Side-chain changes in a minibinder directed at SigW

The site on the ECF RNA polymerase sigma factor SigW poses a problem of mixed chemistry. Its largely helical surface sets aliphatic and aromatic side chains among polar and charged ones, so a binder must cover nonpolar patches without leaving buried polar groups unpaired. Every structure and every effect on binding described here was computed by prediction, and none was measured.

Target sequence: MDLTQLIELYRGPLVGLIAAWGAPWNDAAEIAQDSFAEAYLSRESCRGLWSEPEVFGPWLSGVARNRYRNWARSRKRRRNHVVSVEATTLESVAAPADPEPAPQLEKLRSAIDQLPLKQRQVVLMHYLEETSIKEVAVLLSLREKTVEGRLYQARKALRRMLDGKVSTTQIGRMLLCL

Starting binder, 78 residues: MSIKEMARRVVELIREYFEAKERGDLEGLERTLKEVEELFEEVKENTEDPDKRILLLIDLMFMKSDLKRAIRRVRASQ

Modelled complex:
Amino acid sequence: MDLTQLIELYRGPLVGLIAAWGAPWNDAAEIAQDSFAEAYLSRESCRGLWSEPEVFGPWLSGVARNRYRNWARSRKRRRNHVVSVEATTLESVAAPADPEPAPQLEKLRSAIDQLPLKQRQVVLMHYLEETSIKEVAVLLSLREKTVEGRLYQARKALRRMLDGKVSTTQIGRMLLCL
Amino acid sequence: MSIKEMARRVVELIREYFEAKERGDLEGLERTLKEVEELFEEVKENTEDPDKRILLLIDLMFMKSDLKRAIRRVRASQ
């Protein structure tokens, strides 16, 4: 598998994974992009044939975790050290133009943030780009059955947090709209 | 096109994407996506600097994904 195919396979679920660790979406996408670059450029350090998805995926996840930890540490230092007018300028350029989501979708987004980490990871990885359970399992170094079980528990918890007023089918449709 | 010119074009496409996204400009987003796809094919053929080529391909693939997501969101809001 070439690099382009590996990016198509893992970009979406990797962004979801980093977002689940706590990075805002735009930062999670940037961390994922940098992680692909680092993983590829340092691929000679990868144990096994890096072009195999089952080898590259766990390697990529490891690089991403290290980059996320560095980002989180730097973000804490920067926030404590400087609040400046330049940050205001960056915010205006980076501001998303996305339309205001429906109130039910905002409730769902909040409920996702309250999920246990393992459930939140698989939800964000699977639904944001309609990524297969196989790719999620490879990135997390889990069996597909474990990912399926976590998705089931996540949908059950989300239904409970929405006071049971939304069916499992409706939860699935709402997740695809995020 | 040289690798430096390709890198400069990538930066310009990032700005075009931002401007179209901020305005909800569907036609601008679709135009930018086409330009990203065209530049991607040109970068693939460049042999000048393999490492810079790879980094530009990564940037373009991520931008392509972001553009497709933005287009879906604008269409869904109509």

The starting design met the target mainly through its third helix. All changes were made in the binder, each step building on the best design so far and being compared with it.

Step 1. R69V weakened the modelled interaction. In helix 3, R69 had lain against target W25, whereas the valine variant could not be placed with confidence. A short, branched side chain may lack the reach to cover that ring, but the uncertain structure left this open. Arginine was retained.

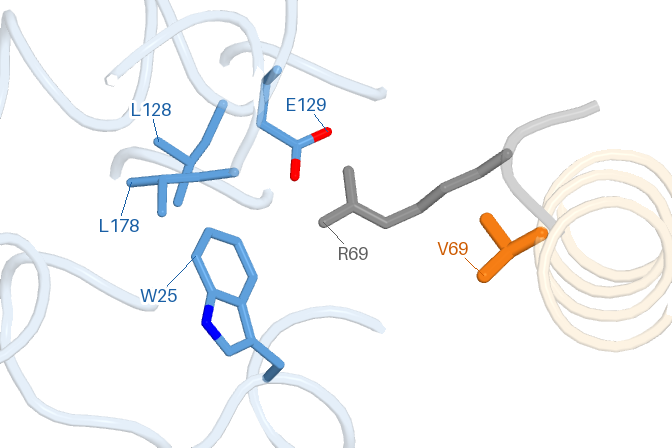
R69V near target W25 and L178, with the old side chain gray, the new one orange and target residues blue. Each close-up shows one of several predicted models, with close polar atoms joined by dashes; the description keeps to bonds found in a majority of the models.

Step 2. F18W left predicted binding about the same. In helix 1, phenylalanine had contacted target V93, and tryptophan met target P96 instead. One nonpolar contact apparently substituted for another, and the change was not kept.

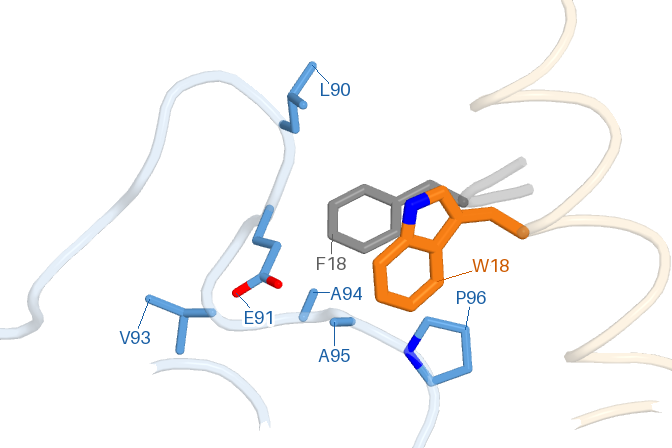
F18W with target V93, A95 and P96.

Step 3. D66E strengthened the modelled interaction. The aspartate, in helix 3, had no steady partner, while glutamate, longer by a methylene, grazed target W25, N26 and A29. Since the charge was unchanged, reach may have helped, though such light contacts explain little. This became the best design so far.

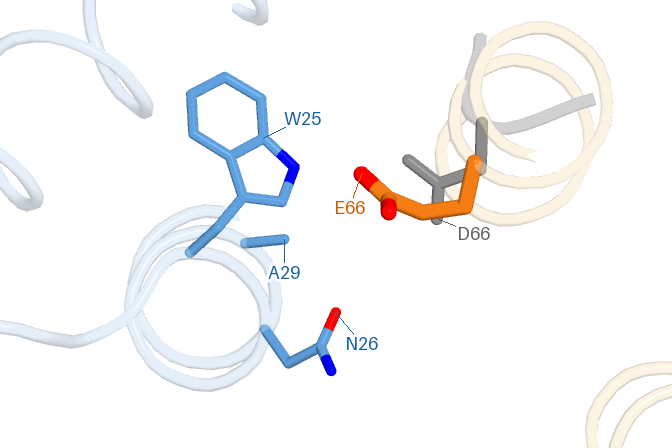
D66E with target W25, N26 and A29.

Step 4. I14L/R53K/K64M was superior by the score and was carried forward. In helix 1, L14 packed against target H81 and V93, where isoleucine had made no lasting contact. Binder R15 also gained target V93, and binder F18 gained target A95. Positions 53 and 64 in helix 3 lacked steady contacts before and after. Added nonpolar packing was a plausible cause, but no single change could be credited.

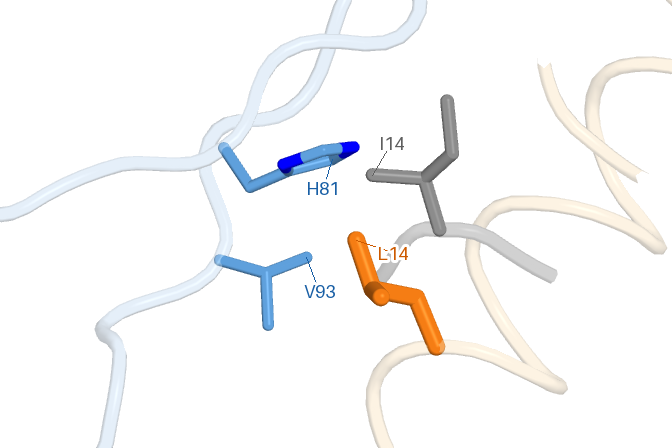
I14L with target H81 and V93.

Step 5. With I54G/E66Y, the modelled interaction became much stronger, and both changes were adopted. Y66 rested on target A29 and hydrogen-bonded to target Q33, where glutamate had only brushed A29. G54 gave up most of isoleucine's packing on target L3 and Y40. Nearby, the backbone of binder P50 gained a hydrogen bond to target Y40, and binder D51 gained packing on target L41 and a salt bridge to target R43. Helix 1 lost contacts with target V93 and A94. Removing bulk may have let the start of helix 3 settle closer while tyrosine supplied both a ring and a hydroxyl, though their shares were unresolved.

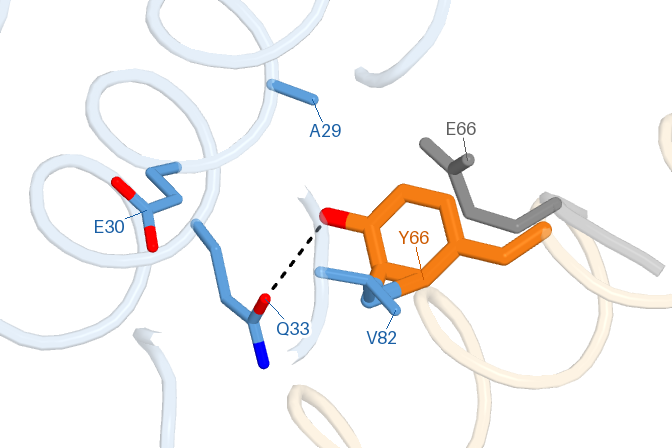
E66Y with target A29, E30 and Q33.

Step 6. D51H/S65A/R73Q was predicted to bind far worse and was discarded. Along helix 3, H51 still touched target L41 but lost the salt bridge to target R43. A65 stayed against target R11 without serine's hydrogen bond, and Q73 lost arginine's hydrogen bonds to the backbone of target L176 and C177. A new contact between binder L57 and target T4 evidently did not compensate. The polar losses probably mattered, but could not be ranked.

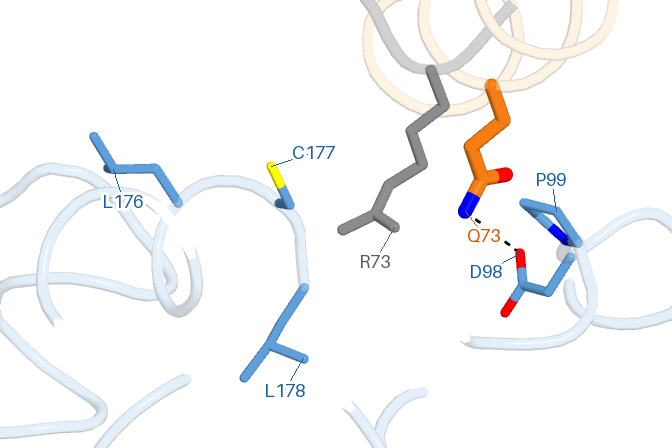
R73Q with target D98, L176 and C177.

Step 7. L55A gave a weaker modelled interaction, so leucine stayed. It had covered target A37 and L41 from helix 3, and alanine held neither. Although binder I58 picked up A37, a methyl group seemed too small for this nonpolar patch.

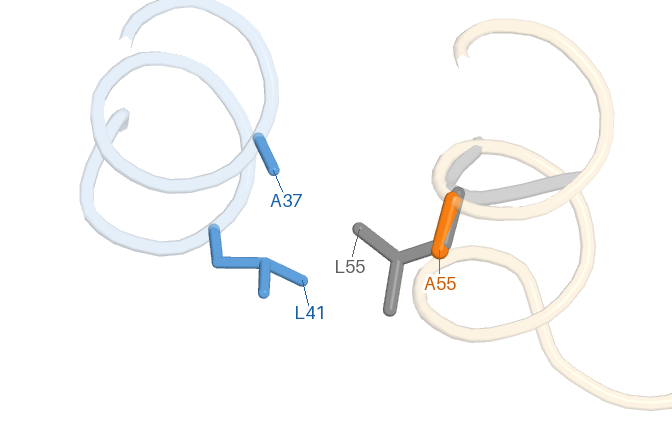
L55A with target A37 and L41.

Step 8. D51F/Y66R/R69F was markedly inferior by the score and was dropped. F51 only skimmed target Y40 and R43, forfeiting the salt bridge and the packing on target L41. R66 lay loosely by target A29, E30 and Q33, without tyrosine's packing or hydrogen bond. F69 traded faint contacts with target W25 and L178 for an equally faint one with target E129. The losses at 51 and 66 were the likelier causes, although neither was isolated.

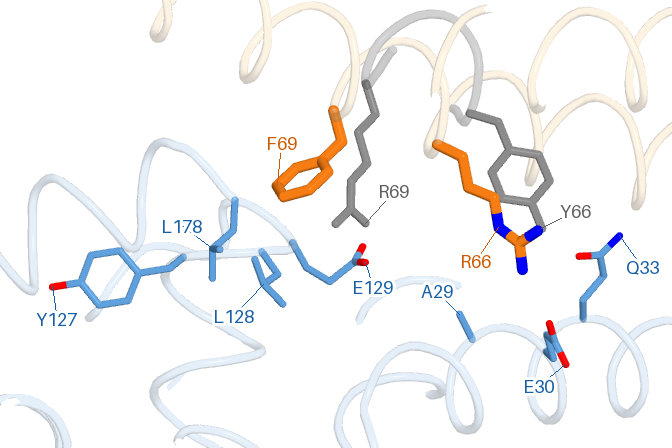
Y66R and R69F with target A29, E30, Q33 and E129.

Step 9. M61W made the modelled interaction much weaker and was rejected. Methionine in helix 3 had packed on target T4 and I7; tryptophan kept both and added target E8. The contacts alone did not explain the decline, but a bulky, rigid ring may fit less well here than a slender, flexible chain.

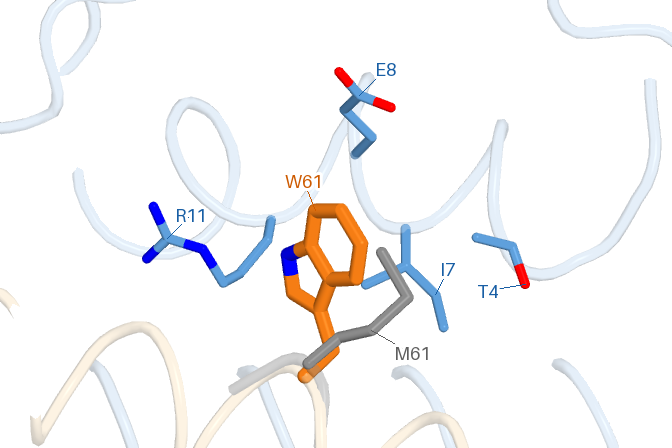
M61W with target T4, I7 and E8.

Step 10. For I58F/F62Y/R72V, predicted binding was far worse, and the variant was set aside. Binder I58 had packed on target L3, I7 and F36, and binder F62 on target R11, A32, Q33 and F36, while binder R72 had merely grazed target L176. No reliable binding arrangement emerged for the variant. Enlarging two neighbouring residues in the middle of the interface may have crowded it.

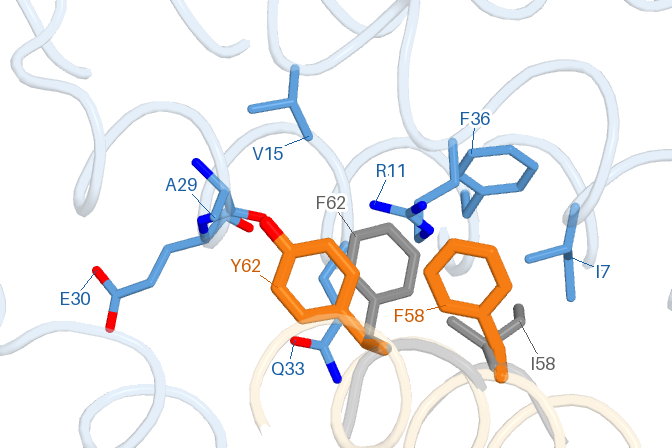
F62Y and I58F, laid onto the earlier design's pose, with target I7, R11, Q33 and F36.

Step 11. D51S/M61L was inferior by the score and was not retained. S51 made only glancing contact with target Y40, L41 and R43, and the salt bridge disappeared. L61 preserved methionine's partners, target T4 and I7. This pointed toward the lost charge pair, without excluding a poorer fit of branched leucine.

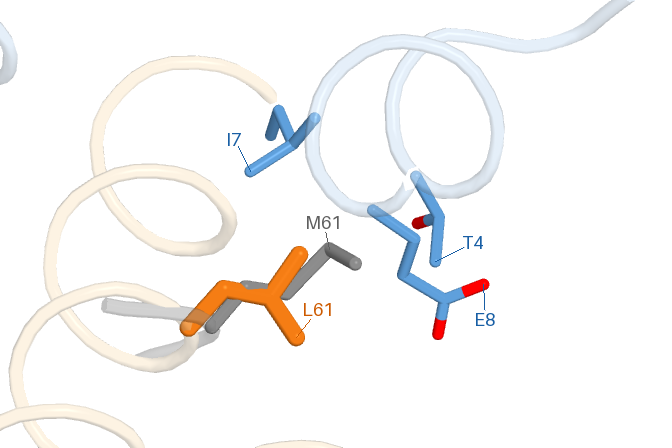
M61L with target T4, I7 and E8.

Step 12. The modelled interaction weakened sharply with F62D/R73N, which was also discarded. The complex could no longer be predicted confidently. Aspartate put a charge where the F62 ring had nestled among target R11, A32, Q33 and F36, and asparagine was probably too short to reach the backbone of target L176 and C177 as R73 had. Either could have contributed.

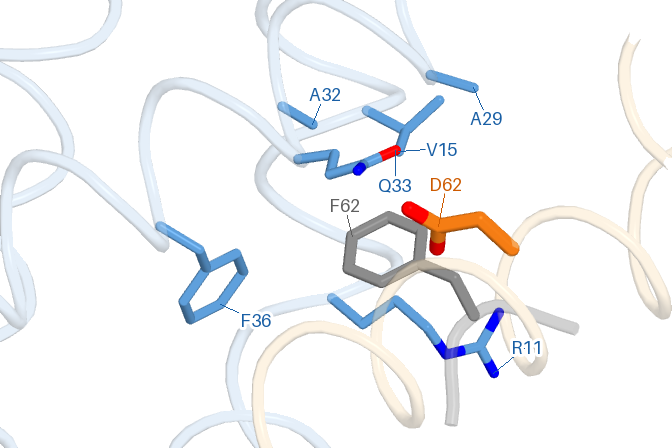
F62D with target R11, A32, Q33 and F36.

Step 13. K21R made no clear difference to predicted binding, and lysine remained. In helix 1, lysine had just touched target D98. Arginine packed on target P96 and hydrogen-bonded to the backbone of target A97, while binder L57 gained target T4. Contacts with this flanking stretch of the target apparently added little.

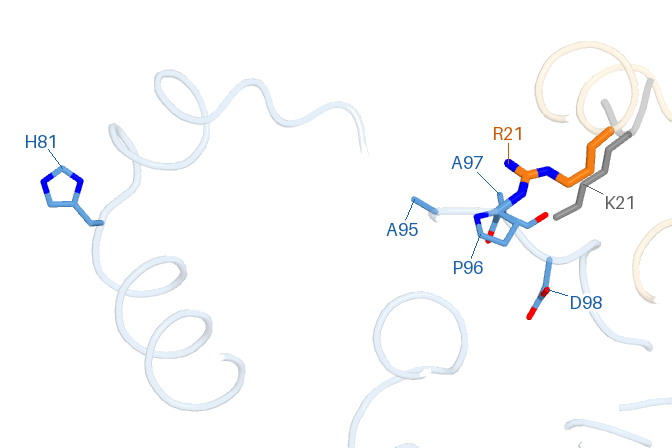
K21R with target P96, A97 and D98.

Step 14. F40W/L55Y/Y66G proved far inferior by the score and was not pursued. In helix 2, W40 met target T4 as phenylalanine had. Y55, however, lost target A37 and L41, and G66 lost target A29 and Q33. The binder shifted, bringing its I58 onto target A37 and its R73 near the like charge of target R109. Lost packing and repulsion were both plausible causes.

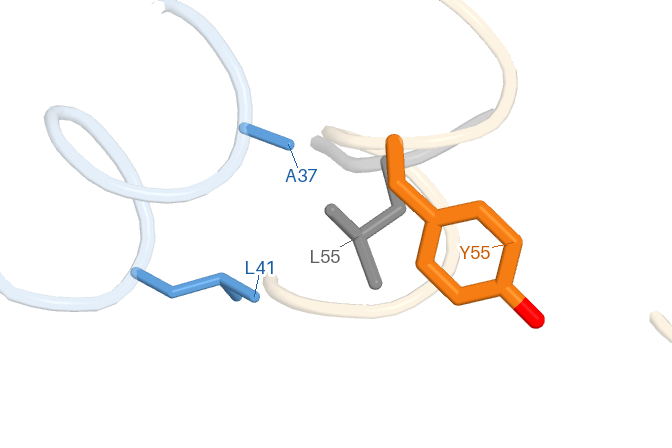
L55Y with target A37 and L41.

Step 15. L55Q/S65T was predicted to bind much worse, and neither change was kept. Q55 retained target L41 but not A37. T65 kept serine's hydrogen bond to target R11 but lost the packing, and the backbone of binder M61 gained a hydrogen bond to that arginine. A polar amide on a nonpolar patch, or threonine's extra methyl, may have spoiled the fit.

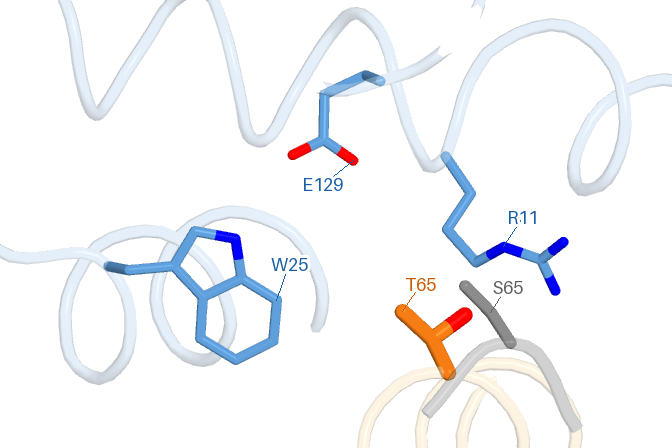
S65T with target R11, W25 and E129.

Step 16. G54M weakened the modelled interaction, so glycine stayed. Methionine packed on target L3 and Y40, which glycine had scarcely touched. Binder D51 gained packing and a hydrogen bond with target Y40, and binder I58 gained target A37. However, binder P50 lost its backbone hydrogen bond to Y40, and D51 left target L41. Like the original isoleucine, methionine may have obstructed the close approach of helix 3.

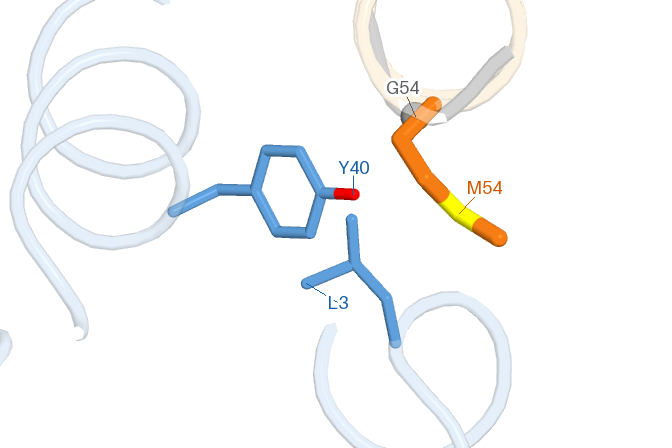
G54M with target L3 and Y40.

Step 17. F62Y produced a far weaker modelled interaction and was rejected. Tyrosine kept the packing on target R11, A32, Q33 and F36 and added a hydrogen bond to the R11 backbone, while binder I58 moved from target L3 to Y40. The hydroxyl may have been costly to bury or may have displaced the helix. This change alone could have accounted for the decline in step 10.

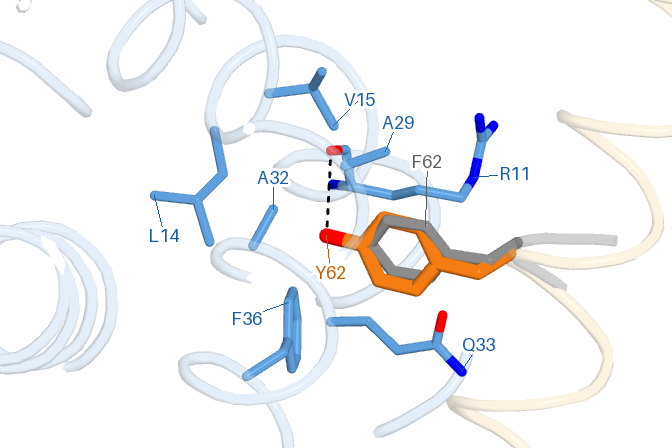
F62Y with target R11, V15, A32, Q33 and F36.

The best design overall came from step 5 and carried I14L/R53K/I54G/K64M/D66Y relative to the start. It was predicted to bind far better than the starting design, with a confidently modelled interface.

Final sequence: MSIKEMARRVVELLREYFEAKERGDLEGLERTLKEVEELFEEVKENTEDPDKKGLLLIDLMFMMSYLKRAIRRVRASQ

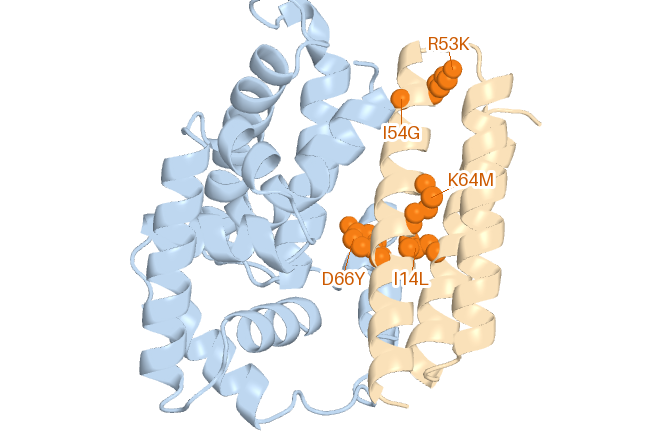
The final complex, with the target pale blue, the binder pale orange and side chains that differ from the start as orange spheres.

For this target, the predictions favored an interface carried by binder helix 3, with closely fitting nonpolar side chains at its centre: F62 against target R11, A32, Q33 and F36; M61 against target T4 and I7; and L55 over target A37 and L41. Binder I58, on target L3, I7 and F36, was never varied alone. Glycine was preferred at binder position 54, probably to leave room beside target Y40.

Around this centre, the favored design paired an acid at 51 with target R43, a small hydroxyl side chain at 65 with target R11, a tyrosine at 66 with target A29 and Q33, and an arginine at 73 with the backbone of target L176 and C177. These preferences rested on combined changes and were less certain. Binder D59, hydrogen-bonded to target Q33, went untested.

The predictions argued against tryptophan at binder position 61, a hydroxyl or probably a charge at 62, bulk at 54, and shortening L55 or, in the starting design, R69. Larger side chains at 18 and 21 in helix 1 brought no evident benefit, and added contacts were no guarantee of better predicted binding.